The target was a desulfoferrodoxin ferrous iron-binding domain-containing protein from Bacteroidota.

Target sequence: MKKIILPFIFLTLFALASKADPAKKVNLIYKSDTLSIEIVHPVKNANDHYIDLIIVLIDDKEFKTYKPKKQTNINAELMKIVIPKLKKGSEIVVKTRCNQFGNKNGSLDVQ

Starting nanobody: QVQLQESGGGLVQPGGSLTLSCAASGYTISDYNMGWFRQAPGKENEGVAAITPGGGKTTYADSVKGRFTISRDNAKDTVYLRMNSLKPEDTAIYYCASARFDIRDKSDVDYWGQGTQVTVSS

Folding the sequences together gives this model.
């Protein structure tokens, strides 16, 4: 008679991580006083699965918050922001959140 | 002052039900992921359930799937945990948690509640 020894599963640290879908990449370009933001986030339906929070920080200070209600298209959230006269060496950080859990940041030092 | 206040804990027999509530004050929960964690005696704090700001996505620990339901009422700044088919293993202090970005990692939680005891015993 054999006995199956069930491995004692290492308990449930981060059991809530069963499904998250952060952006894959946050690409930033600053040119001509314009910040272009590309949040690469492939989804099947841009109306119900999207990036629902975008926070732009300049030199660690919150500059602007965006709360999209749908994604630009099924591949990405896309936006352009006019930010005049950023100095060389300023740091831009963009923090993003998916409405189905998951977060991804991007950063850029202004040239 | 930001505060999360849990209520609804208590003593219940195995197979029984409880609903926990978590009322937020000092801020609005509508932009936050909300969740429940628990700590049993002699064990580490573990995630139980989480819900996205809009309520459109929930996740559960495997040990509670099908028995527990998280929900939220953003108009009342309140989060709920409905617990059915309770087992002795569910005995713990239950904590409400709030995180703007990632609720699944307890190190990223922005606000914690005070905790409420749930005891499942004959």

All structures and binding outcomes here were predicted by a computer model of the interface, not measured.

The first variant, T52E, changed a CDR2 threonine that lay against target Q100 and F101. It ranked far lower than the starting design, and the model could not place it reliably. A longer, charged side chain probably fitted poorly beside the target's aromatic ring.

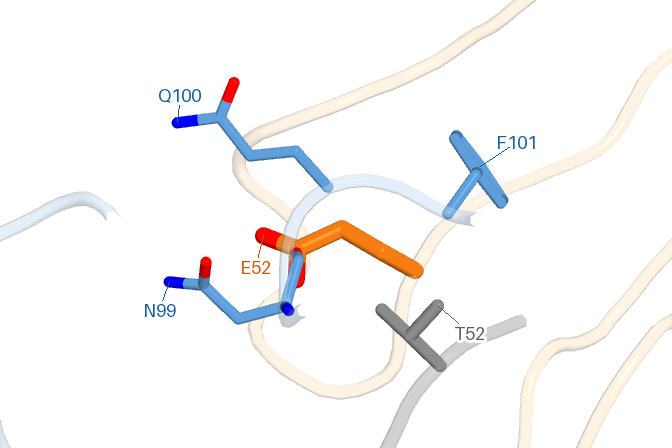
T52E beside target N99, Q100 and F101, with the old side chain gray, the new one orange and target residues blue. Throughout, dashed lines are the polar contacts of just the one model drawn; the description keeps to bonds found in a majority of the models.

G56N added a side chain to a CDR2 glycine that had no lasting contact with the target. The calculation favored it, making it the running best. The asparagine hydrogen-bonded to the backbone of target N99, which likely gave the loop an extra anchor.

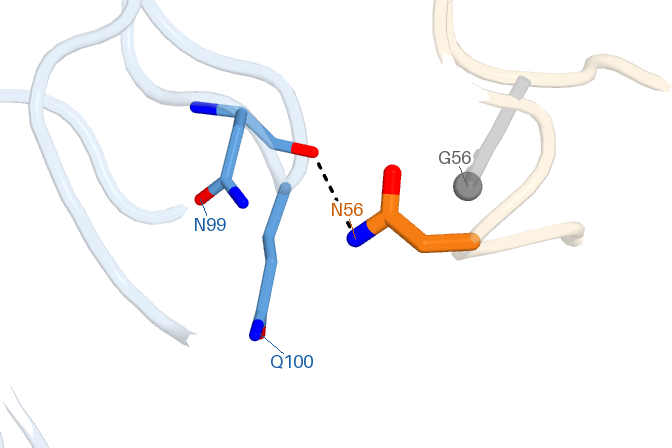
G56N with target N99 and Q100.

N33I+N56G+R104K+K106P changed residues that touched, respectively, target F101, the N99 backbone, L16 and A17, and L11. The ranking hardly moved, and the variant was set aside. In a shifted pose, binder I33 still met target F101, G56 lost the hydrogen bond, and P106 rested on target L13, which K104 only grazed. A new hydrogen bond from binder D102 to target N103 may have helped offset the losses.

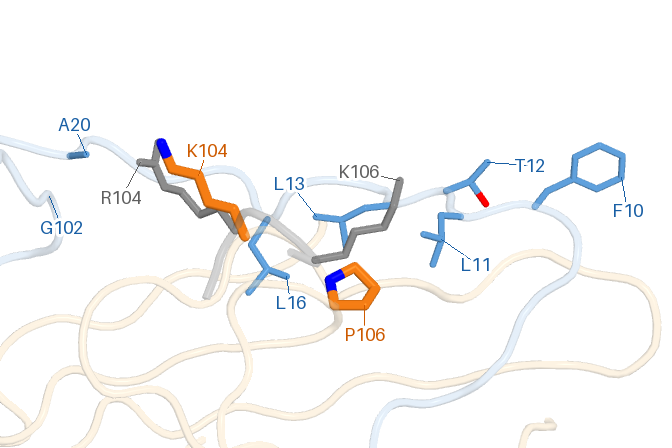
R104K and K106P with target residues including L11, L13 and L16.

N33F+N56V+F101L+R104T revisited three of those positions and changed the binder's own F101, a CDR3 ring nestled among target L53, I55, K95, T96, R97 and N103. It ranked lower than the running best. The binder moved, and its F33 reached target R97, but V56 lost the bond to target N99 and L101 retained only target K95. Leucine may have been too small for that broad site, though its effect was not isolated.

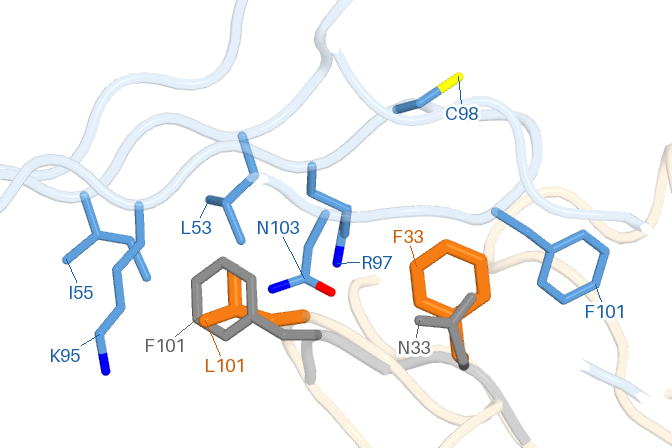
F101L and N33F with target residues including K95, R97 and F101.

I103Y replaced a CDR3 isoleucine that leaned on target F101. Predicted affinity stayed about level, so the change was not kept. The tyrosine merely brushed target L13 in an altered pose, while binder D102 gained hydrogen bonding to target N103. Polar contact apparently made up for lost packing.

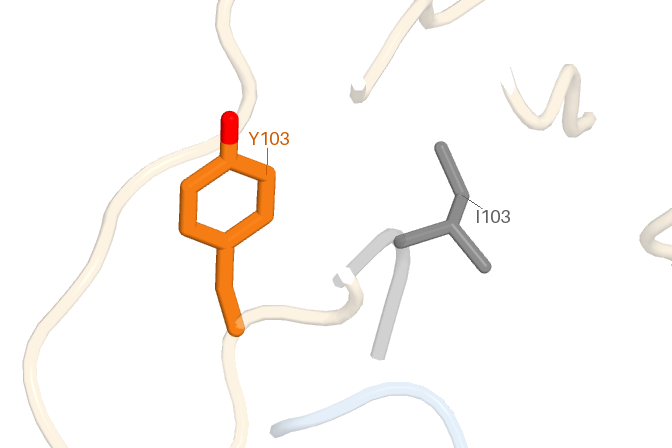
I103Y, with the old binder laid onto the new pose.

In Y32F+A50G+R100I+I103L, binder Y32 had skimmed target R97, A50 and I103 had met target F101, and R100 had touched target L53 and the R97 backbone. The calculation strongly disfavored this variant. Binder I100 preserved the arginine's contacts, but G50 and L103 largely withdrew from target F101. As the pose shifted, binder F101 also lost target L53, T96 and R97. Looser packing around both phenylalanines was a plausible cause.

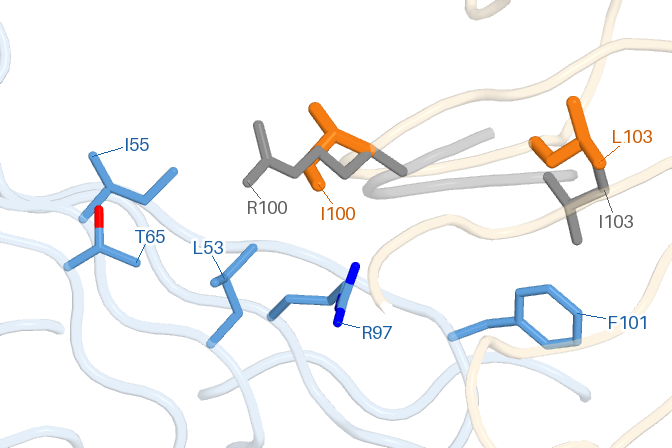
R100I and I103L with target L53, I55, T65, R97 and F101.

P53A changed a CDR2 proline that only grazed target R97 in the running best. This variant ranked higher and became the running best, now carrying G56N+P53A. Alanine touched target R97 just as lightly, the pose shifted, and binder R100 left target L53. These contacts did not explain the gain, although removing proline's ring may have let the loop settle differently.

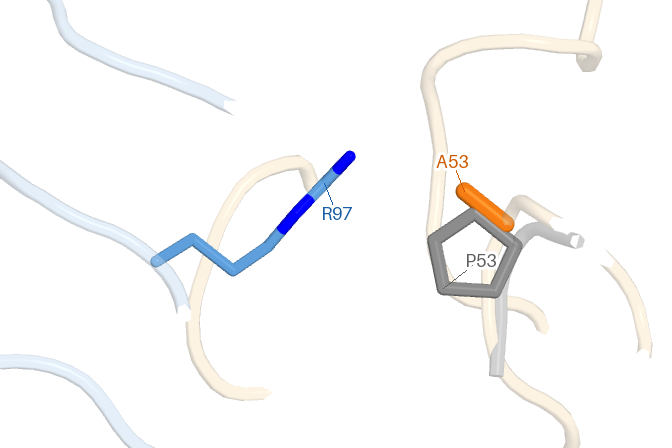
P53A beside target R97.

Next came A50F+N56T+R100Y+F101Y. Binder A50 had touched target F101, N56 had bonded to target N99, R100 had formed a salt bridge with target E62, and F101 had filled its broad site. The changes were expected to reduce affinity greatly. Both tyrosines found new hydrogen bonds, yet the salt bridge and the bond to target N99 vanished, and binder Y101 lost target L53 and I55. The new polar contacts seemingly could not repay those losses.

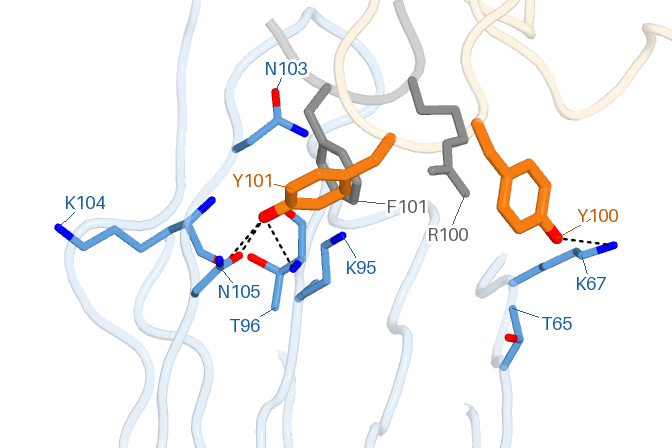
F101Y and R100Y with target residues including K67, T96, N103 and N105.

I51L+N56S+I103L+R104K made conservative swaps. Binder I51 and R104 had only glancing contacts, while N56 held the target N99 backbone and I103 lay on target F101. The variant ranked lower. Binder S56 kept the hydrogen bond and K104 met target F14, but L103 had no stable partner in the shifted pose. The contacts pointed to no single cause.

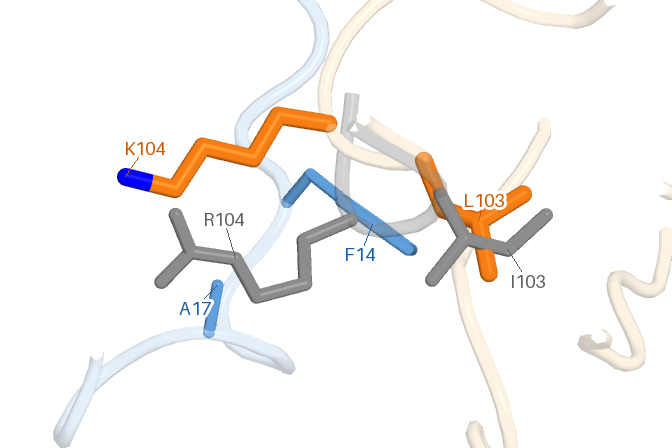
R104K and I103L with target F14 and A17, the old binder laid onto the new pose.

N33I alone changed the CDR1 asparagine resting on target F101. The calculation showed no real preference, and the running best stood. Isoleucine reached target R97 as well as F101, but binder I103 lost its hold on that ring, suggesting an even trade.

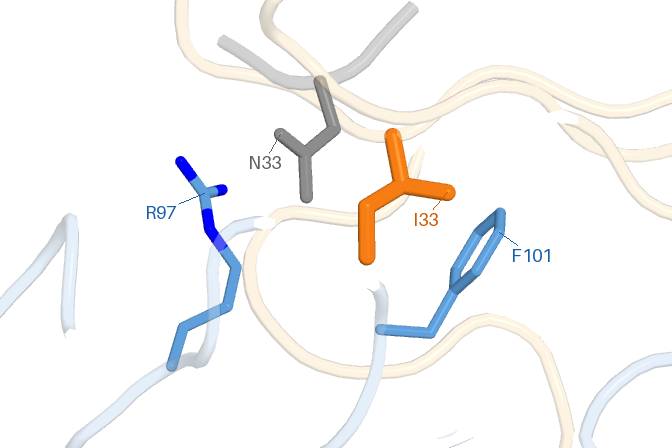
N33I with target R97 and F101.

T52N returned to the threonine against target Q100 and F101. It was disfavored by the calculation. Binder N52 hydrogen-bonded to the target N99 backbone and gave up packing on target Q100, while binder N56 lost its own bond to that backbone. The new residue appeared to displace an existing interaction instead of adding to it.

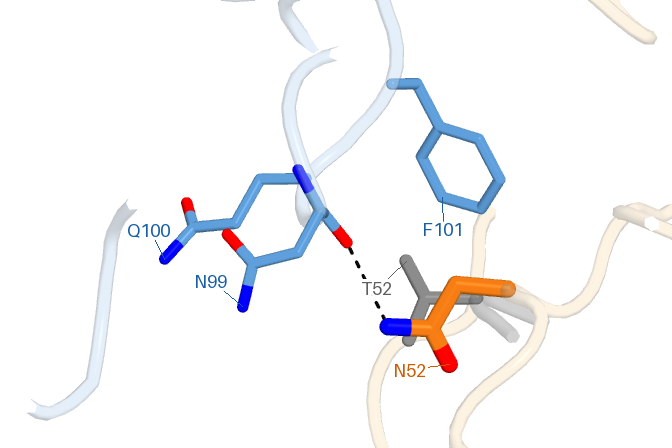
T52N with target N99, Q100 and F101.

D31G+N56D+F101W+D102H changed the binder's salt-bridge partner for target K67, its link to target N99, its CDR3 ring, and an aspartate lightly touching target N103. A large drop in affinity was predicted. Binder W101 kept the ring's contacts and H102 hydrogen-bonded to target N103. However, G31 lost the salt bridge, and D56 bonded to target N99 but no longer to its backbone. Those losses may have outweighed the gains.

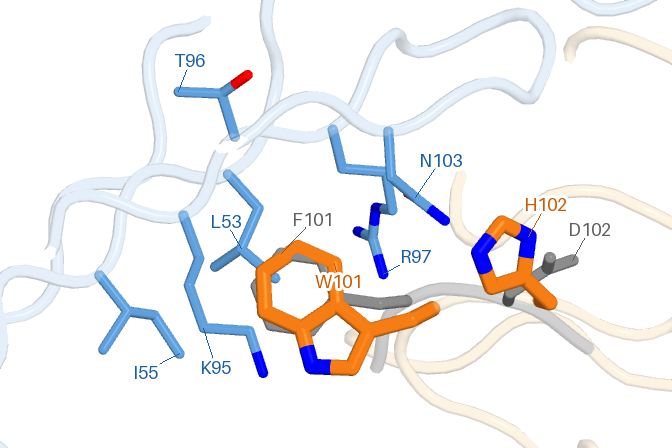
F101W and D102H with target L53, I55, K95, T96, R97 and N103.

N56E+T59L+A99W+F101E again changed binder N56 and F101, along with T59, which lay on target L16 and F101, and A99, which skimmed target R97. It ranked far lower. In the rearranged complex, binder E101 formed a salt bridge with target K95 but lost the ring's packing, and E56 sat near the negatively charged target D52. Lost hydrophobic contact and charge repulsion were both likely contributors.

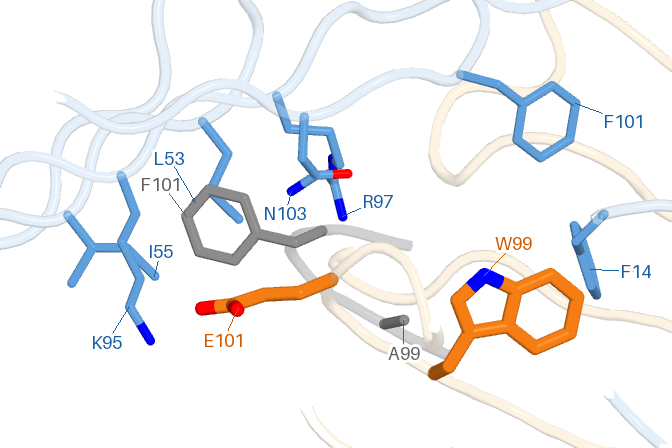
F101E and A99W with target residues including F14, L53, I55 and K95.

In A50Y+K57F+A99L+R104K, binder A50 had touched target F101, and K57 had lain across target Q100 and F101 while bonding to the target K19 backbone. The other two had made only faint contact. The set was expected to reduce affinity. The pose moved, and binder Y50 reached target F14, but F57 kept only target Q100 and I103 left target F101. Phenylalanine's inability to replace lysine's hydrogen bond may have contributed.

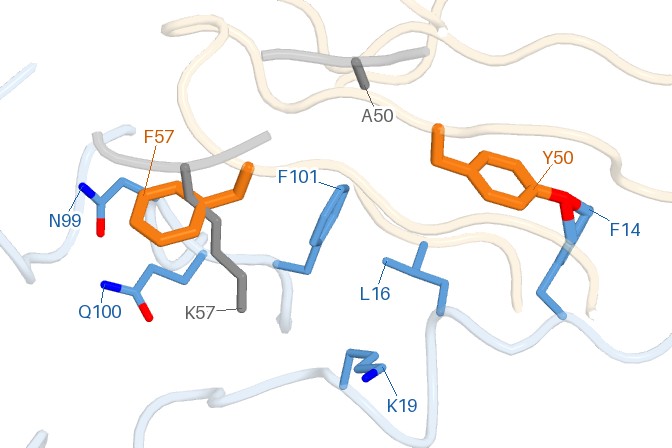
K57F and A50Y with target residues including F14, K19, Q100 and F101.

T52R+N56S+K57R+R104W changed the CDR2 residues contacting target K19, N99, Q100 and F101, plus the loosely engaged binder R104. It was heavily disfavored, and no dependable arrangement of the complex emerged. Crowding at position 52 would fit the earlier results there, but this variant could not establish that.

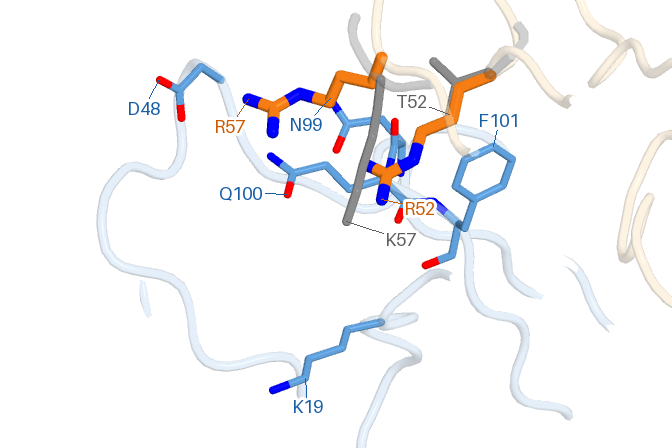
T52R and K57R laid onto the earlier design's pose, with target K19, D48, N99, Q100 and F101.

In N33I+K57R+T58A+D110E, binder N33 had rested on target F101, K57 had engaged target K19, Q100 and F101, T58 had brushed target F101, and D110 had lacked a steady partner. The variant ranked higher and became the running best. In a shifted pose, binder R57 kept the lysine's contacts, adding packing on target K19 and a hydrogen bond to target Q100. Binder I33 reached target R97, while I103 left target F101. Arginine's broad, hydrogen-donating tip was a plausible source of the gain, since N33I alone had been neutral, but K57R was never tested alone.

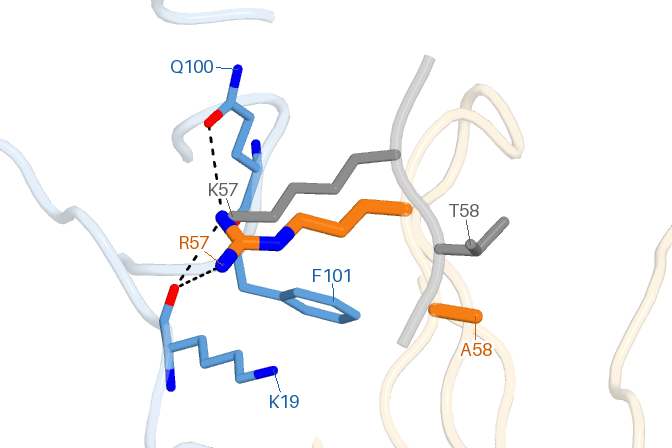
K57R and T58A with target K19, Q100 and F101.

That design, carrying N33I+P53A+G56N+K57R+T58A+D110E, was the best overall. It ranked far higher than the start, with a confidently predicted interface.

Final nanobody: QVQLQESGGGLVQPGGSLTLSCAASGYTISDYIMGWFRQAPGKENEGVAAITAGGNRATYADSVKGRFTISRDNAKDTVYLRMNSLKPEDTAIYYCASARFDIRDKSDVEYWGQGTQVTVSS

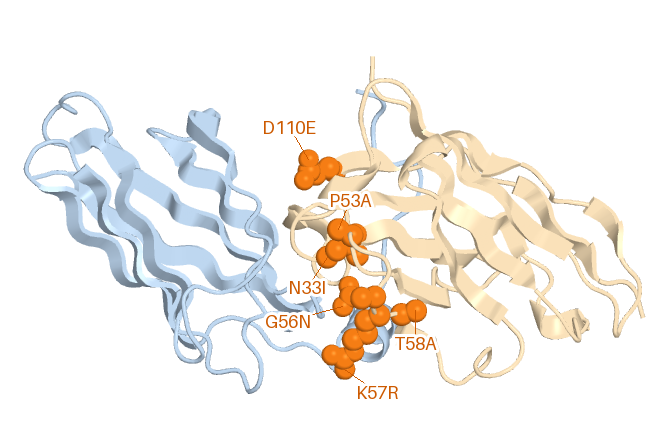
The final complex, with the target pale blue, the binder pale orange and side chains that differ from the start as orange spheres.

The predictions favored an interface built around two phenylalanines. The binder's F101 supplied an aromatic ring to the target strands bearing L53, I55, K95, T96, R97 and N103. The target's F101 was surrounded by binder positions 33, 50, 52, 57 and 59, with asparagine or isoleucine at 33 and compact residues at 50, 52 and 59. Nearby, the calculation preferred alanine to proline at binder 53 and favored hydrogen-bond donors: asparagine at 56 for the target N99 backbone and, less certainly, arginine at 57 for target K19 and Q100. Binder D31 and R100 provided charges complementary to target K67 and E62.

The clearest changes to avoid were glutamate or asparagine in place of binder T52. Variants that replaced binder F101, A50, D31 or R100 also ranked lower, though always with other changes present, so keeping those residues was the more tentative lesson.